# Minibinder variants against a Bacteroidales sigma-70

The starting design is a 63-residue minibinder that lays two helices against a mostly helical surface of RNA polymerase subunit sigma-70 from Bacteroidales.

Starting design: GYQERIEATFSQVEYYGDMYKAVANSGDKDQELLAMLKAKILELRKLVQKLRVLNLLQKIDNN

Target, possibly a single domain of the protein: MEQNEVNQIVVQCQEGSKESFRRLVREYQSMVFSLTLKMLCDENDAEDACQDTFVNVWLNLHKYNSEKGKFSTWIYSIASNICLDKLKRRKPQLPMPSDESKFRAYAANPSPERQLMNAEWVSIVKVLTAKLSAKQQLVFTLRVLENLPIEDIERITNMNATKIKSNLYVAKQQIKQQLIQLGYEQE

A model of the two together, with the target as the first chain:
């Protein structure tokens, strides 16, 4: 969806159109869930954070200014803050054998085989990121996993480029170390 | 790249998974064929995760 079309939908939402907001959720739910899942590495927490993000978007939509930045950057900022807050409140927990709840993607439902392989991958990522600080995980997720330019990450996080690059460096080294300890190597 | 290989391998898992279900639901349940399909599916599932790790390492190196 192009930015001009997004801006028209946002204006309709600001005028109180719940139907236009439902369309906005459908457009951005996959992007938001992708971020929350990579940050929280728990399908239930990611679903809750994604839901909280859109509640927050609805309540604060009057604050969005299209001349100050893209709507996607604005949503990323909201979702990132929600994820950081959830990580700060999180207590260390032992993995539970039956803690897999069916996550409900806001996008198309993948096949059972893909769902299983995706759940296995989330478990691997959880191990890889376990020793990162919340800020290191956020910067790594936005830069490496979401492929956002540093300039956008500055706007999303309110961190300057120097701090972003420092956090990114530490995160990359830690994840490479964890991959080696898990027995993976580059071909 | 790796993303294309990941998608192709996902499709192979689905293909052999469908074949496993068809053989398992037939009146003549060929146990040797079912075992071969299960082994192939497990091999492909491991390959998917290896390819995802390699893709991640490439992203780390490029960013």
């Amino acid at each position: 969806m192009e930015q001009n079309e997004v801006n028209q939908i946002v204006v309709q939402c600001q005028e109180g159109s719940k139907e236009s907001f439902r369309r906005l959720v459908r457009e951005y739910q996959s992007m938001v869930f992708s971020l929350t899942l990579k940050m929280l590495c728990d399908e239930n927490d990611a679903e809750d954070a994604c839901q909280d993000t859109f509640v927050n978007v609805w309540l604060n939509l009057h604050k969005y200014n299209s001349e100050k930045g893209k709507f996607s950057t604005w949503i990323y900022s909201i979702a990132s803050n929600i994820c950081l807050d959830k990580l700060k409140r999180r207590k260390p927990q032992l993995p539970m054998p039956s803690d897999e709840s069916k996550f409900r993607a806001y996008a198309a439902n993948p096949s059972p085989e893909r769902q299983l392989m995706n759940a296995e991958w989330v478990s691997i990522v959880k191990v890889l990121t376990a020793k990162l600080s919340a800020k290191q995980q956020l910067v790594f997720t936005l830069r490496v996993l979401e492929n956002l330019p540093i300039e956008d990450i500055e706007r999303i996080t309110n961190m300057n480029a120097t701090k972003i690059k420092s956090n990114l460096y530490v995160a990359k080294q830690q994840i490479k170390q964890q991959l080696i300890q898990l027995g993976y190597e580059q071909e | 790249g790796y993303q294309e290989r990941i998608e192709a391998t996902f499709s192979q898992v689905e293909y052999y998974g469908d074949m496993y279900k068809a053989v398992a639901n037939s009146g003549d349940k060929d146990q040797e064929l079912l075992a071969m399909l299960k082994a192939k599916i497990l091999e492909l599932r491991k390959l998917v995760q290896k390819l995802r790790v390699l893709n991640l390492l490439q992203k780390i190196d490029n960013n």

Below, residues numbered above 100 belong to the target and the rest to the binder. Binder helix 1 lies along target S111, E113, R114 and M117. Helix 2 runs from M117 and E120, past W121 and L179, to F140 and K172.

All structures and effects on binding here are a computer model's judgments of the interface, not measurements. Each mutant is made from the template, the best design so far, and compared with it.

## 1. E7D and R45Y

Binder E7 forms a salt bridge with target R114, while R45 pairs with E120 and rests against L116 and M117. Together the replacements are predicted to impair binding.

The mutant cannot be placed reliably on the target. A shorter acid and an uncharged ring could each cost a salt bridge, but their effects cannot be separated.

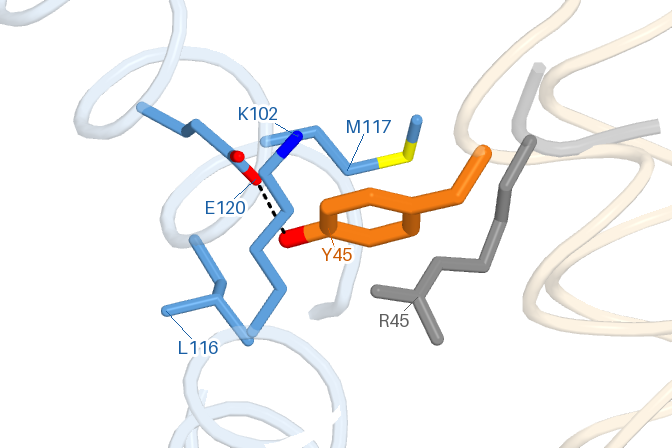
R45Y with target K102, L116, M117 and E120, showing the old side chain in gray, the new one in orange and target residues in blue. Dashes in these pictures mark polar contacts in a single prediction; only those that persist from model to model count as bonds in the text.

## 2. K21R

K21, on helix 1, makes a salt bridge with target E113. The arginine mutant is a better predicted binder and becomes the template.

R21 keeps the bridge, and binder E14 settles against S111. Arginine's broad, flat charged group may meet the carboxylate with better geometry than lysine's amine does.

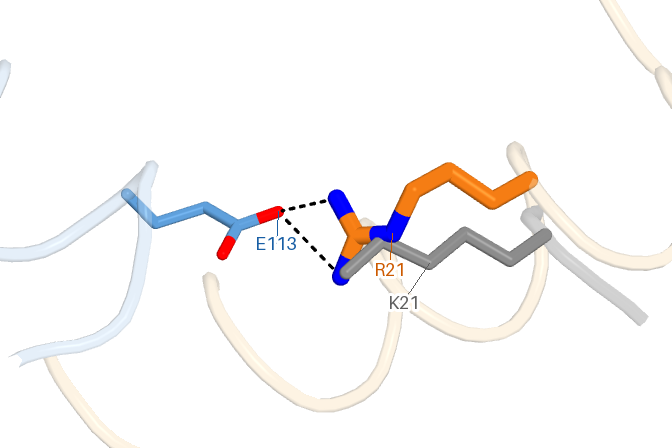
K21R beside target E113.

## 3. E14K

This replacement reverses the charge of E14, which hydrogen-bonds to target S111 and pairs with R114. Predicted binding is about the same, and the template keeps E14.

K14 gives up those contacts and only grazes E113. The glutamate's bonds may contribute little overall, as often happens where water competes for polar groups.

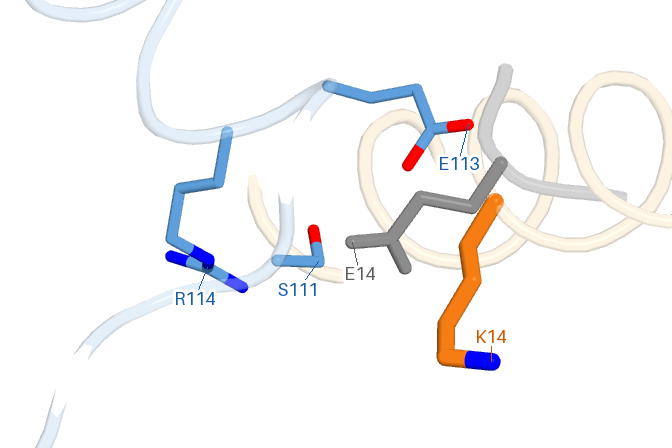
E14K with target S111, E113 and R114.

## 4. R45Q

R45, on helix 2, stretches across target L116 and M117 to pair with E120. Glutamine here is expected to hurt binding.

Q45 still touches M117 but loses L116 and the salt bridge, while binder Q49 moves against E120. A shorter, neutral side chain probably cannot supply arginine's combination of reach and charge.

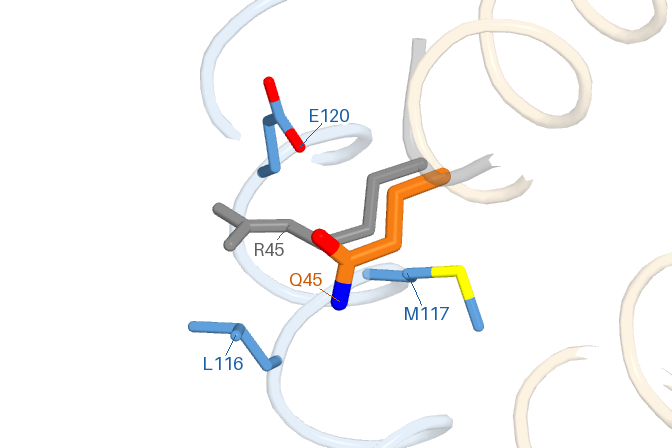
R45Q with target L116, M117 and E120.

## 5. R52K

Binder R52 lies against target W121 and hydrogen-bonds to N118 and the backbone of M117. With lysine, predicted binding is much weaker.

K52 retains the W121 contact but neither hydrogen bond. Positive charge alone seems insufficient: arginine's planar guanidinium group can donate hydrogen bonds across a wider span.

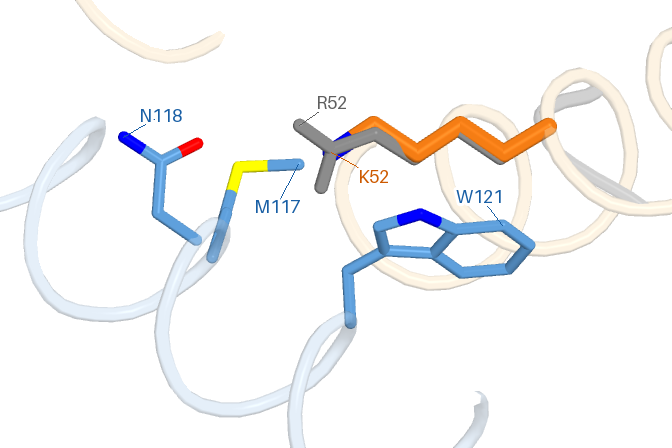
R52K with target M117, N118 and W121.

## 6. E14F and K59T

E14 bonds to target S111 and R114, whereas K59, late in helix 2, only brushes V144 and L145. The double mutant is a far poorer predicted binder.

F14 lies against E113 and R114 without the polar bonds, T59 meets V144, and binder L56 loses F140. Since E14K sheds the same bonds harmlessly, their loss is an unlikely explanation. The aromatic ring, the threonine or both could be responsible.

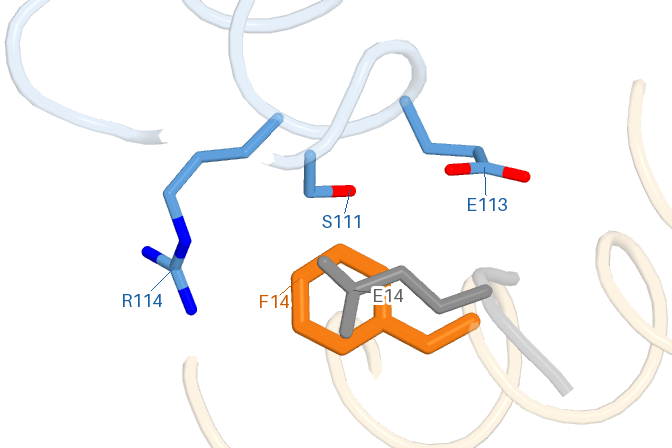
E14F with target S111, E113 and R114.

## 7. R52V

A small, branched side chain replaces the arginine that engages target M117, N118 and W121. This is predicted to impair binding severely.

V52 touches W121 and I124, but its side chain cannot hydrogen-bond. The binder shifts: E7 and F10 leave R114, and the backbone of V13 bonds to target Y106. This suggests that R52 helps set the position of the whole binder.

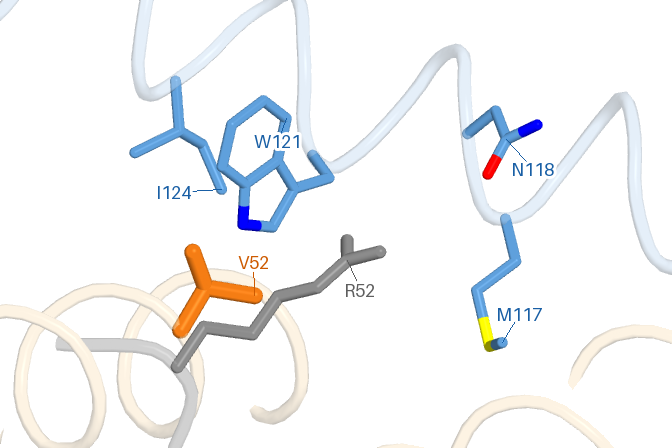
R52V with target M117, N118, W121 and I124.

## 8. F10W

F10, on helix 1, sits against target R114 and M117. Enlarging it to tryptophan is expected to hurt binding greatly.

No reliable bound arrangement emerges, so there are no new contacts to interpret. One possibility is that the double ring is too bulky for this spot.

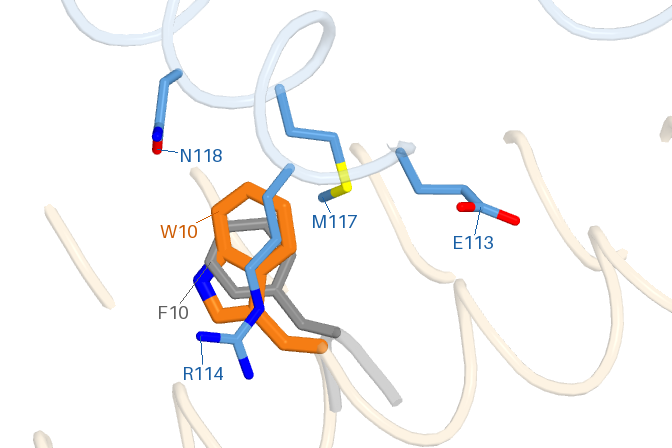
F10W with target E113, R114, M117 and N118.

## 9. L37Y and V53M

L37 has no lasting contact with the target, while V53 touches W121, L179 and Y184. Predicted binding is stronger, and both replacements enter the template.

Y37 likewise finds no steady partner. M53 keeps valine's contacts and adds I124, and nearby L54, L56 and L57 gain contacts, although Q49 loses its hold on E120 and I124. Methionine plausibly fills this hydrophobic patch more fully, but neither replacement is tested alone.

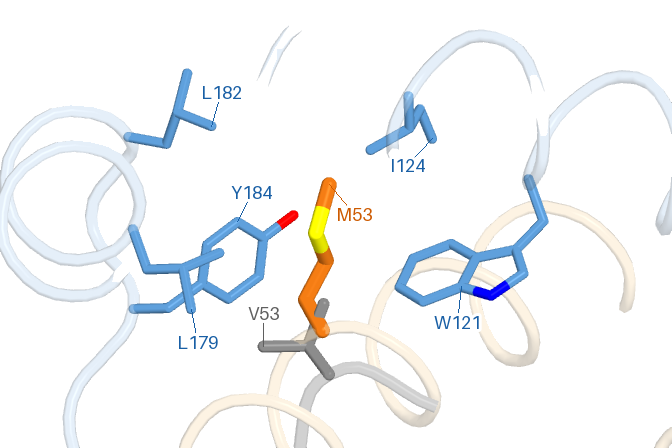
V53M among target W121, I124, L179, L182 and Y184.

## 10. R52L

In the new template, R52 still bonds to target M117 and N118 and leans on W121. Leucine makes a poorer predicted binder.

L52 keeps only W121. Binder Y2 gains a hydrogen bond to Q186, but V13 loses M117 and E14 loses its salt bridge. As with lysine and valine, the missing hydrogen bonds at position 52 are the likely cause.

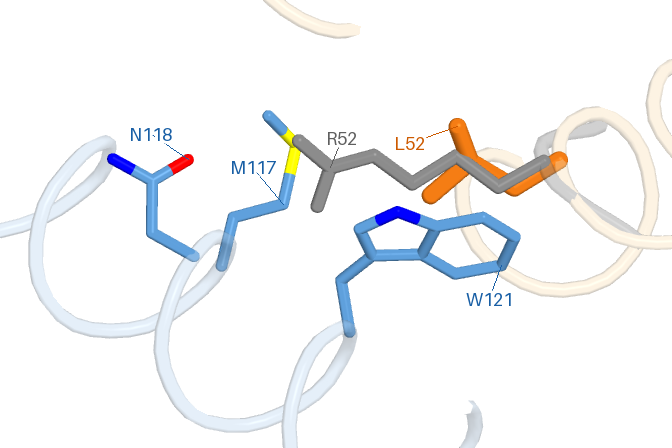
R52L with target M117, N118 and W121.

## 11. L57Q

Binder L57 nestles among target K176, L179, E185 and Q186, with a backbone hydrogen bond to Q186. The replacement is predicted to impair binding.

Q57 only skims K176, L179 and Q186. Binder L56 also loses L179, and D61 loses its salt bridge with K176. Leucine's nonpolar surface probably keeps this end of helix 2 seated in a way that a polar amide cannot.

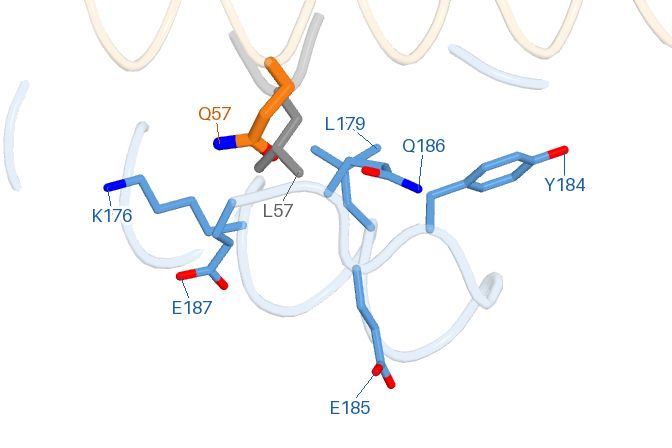
L57Q with target K176, L179 and Y184 through E187.

## 12. G17L and K59W

Both positions make only glancing contact, G17 with target E113 and K59 with V144 and L145. With the bulkier pair, predicted binding is far weaker.

L17 still hardly reaches E113, while W59 lies against R143 and V144. Binder I60 loses F140, and E14 loses S111. The added bulk may disturb the seating of either helix, though the blame cannot be assigned to one replacement.

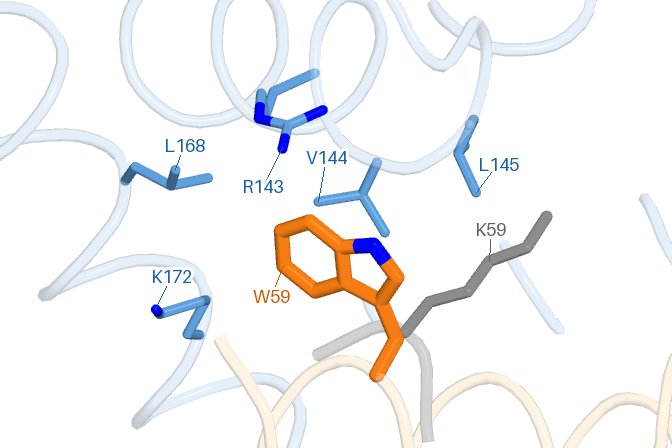
K59W with target R143, V144, L145, L168 and K172.

## 13. Q58E

Binder Q58 lightly touches target Q186. Glutamate is expected to make little difference to binding, and the template keeps Q58.

E58 has the same faint contact. The position appears peripheral enough to accept a negative charge on a side chain of similar shape.

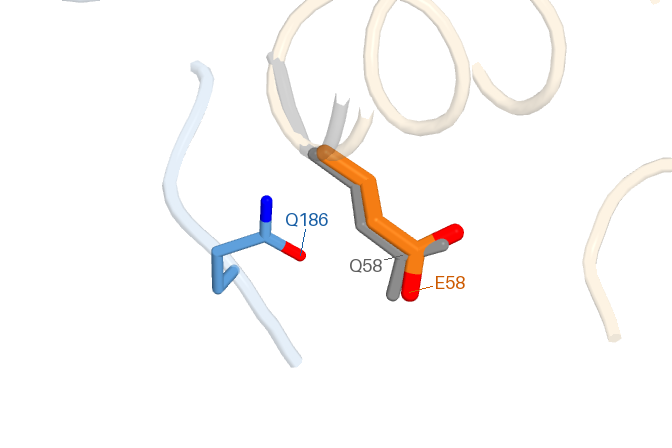
Q58E beside target Q186.

## 14. F10M

Methionine replaces the ring that rests on target R114 and M117. This is predicted to improve binding, and M10 joins the template.

M10 has the same partners, and binder Q49 regains its hydrogen bond to E120. The local contacts do not explain the gain by themselves. A slim, flexible chain may fit better than a rigid ring, which would agree with the F10W result.

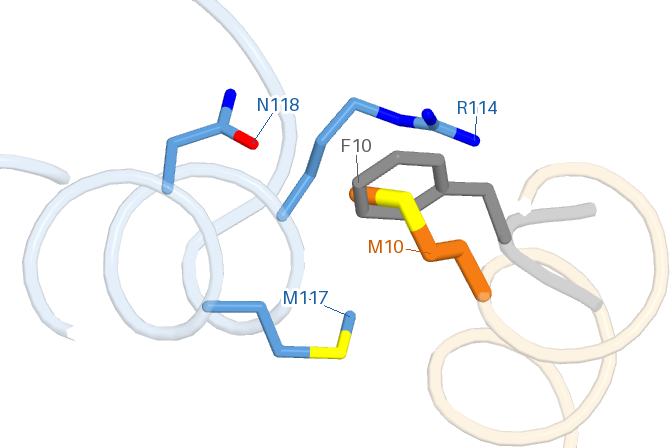
F10M with target R114, M117 and N118.

## 15. V13R

V13, on helix 1, is tucked against target E113 and M117. The arginine mutant is a much poorer predicted binder.

R13 forms salt bridges with E113 and E120, and binder Y20 and R21 reach F103 and P110, respectively. However, position 13 loses M117, and E14 parts from S111 and R114. The long side chain may win its charge pairs by pulling helix 1 out of a better fit.

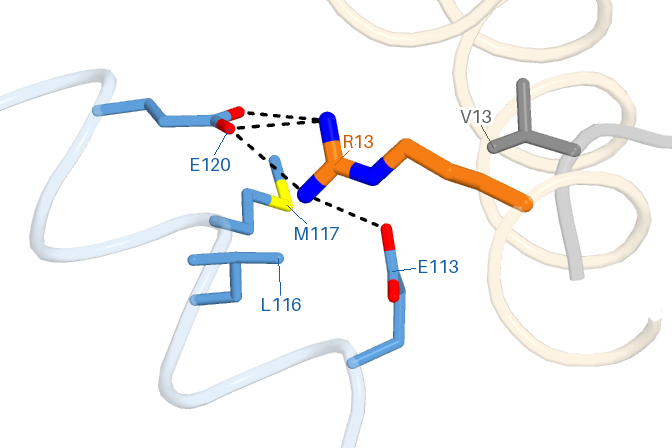
V13R with target E113, L116, M117 and E120.

## 16. V48I and L57Q

V48 touches target M117, and L57 contacts K176, L179, E185 and Q186. The combination is expected to hurt binding.

I48 stays on M117, but Q57 makes only faint contacts, and binder R45, K50 and M53 lose L116, Y184 and L179, respectively. L57Q is unfavorable alone and could account for this result, leaving the effect of V48I unknown.

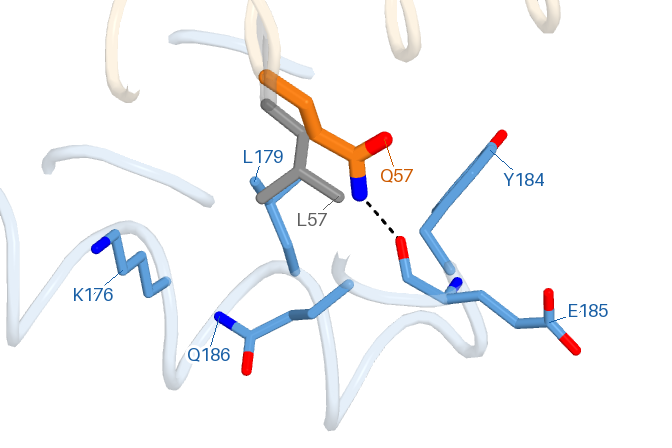
L57Q with target K176, L179, Y184, E185 and Q186.

## The best design

The last template carries M10, R21, Y37 and M53, from the replacements F10M, K21R, L37Y and V53M. It is a far better predicted binder than the starting design, and its interface is modelled with confidence.

Final sequence: GYQERIEATMSQVEYYGDMYRAVANSGDKDQELLAMYKAKILELRKLVQKLRMLNLLQKIDNN

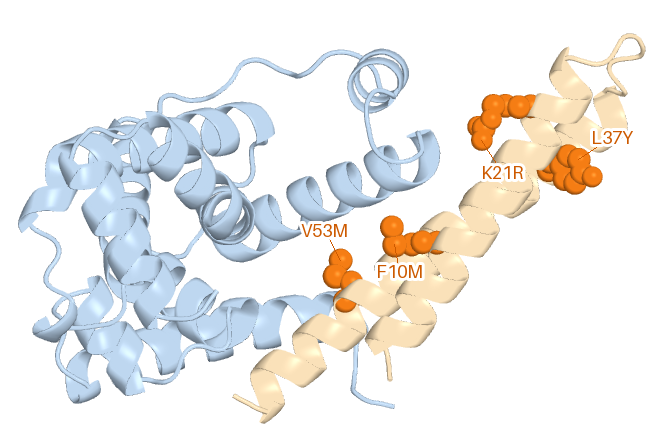
The whole final complex, with the target in pale blue, the binder in pale orange and side chains that differ from the start as orange spheres.

## What this target wants

On binder helix 2, the predictions favor arginine at 52, to hydrogen-bond with target N118 and the M117 backbone, and arginine at 45, to reach E120. Farther along they favor nonpolar side chains: leucine at 57 against K176 and L179, and methionine at 53, tested only alongside Y37, in the patch formed by W121, I124, L179 and Y184.

On helix 1, they favor flexible methionine at 10 and compact valine at 13, both against target M117, with arginine at 21 facing E113. Lysine at 14 and, on helix 2, glutamate at 58 are tolerated without benefit.

The predictions argue against replacing R45 or R52, and against tryptophan at 10, arginine at 13 or glutamine at 57. They also disfavor both double mutants that alter K59, each of which loses a contact with target F140. New salt bridges or packing appear to be a poor trade when they unsettle how the helices already sit.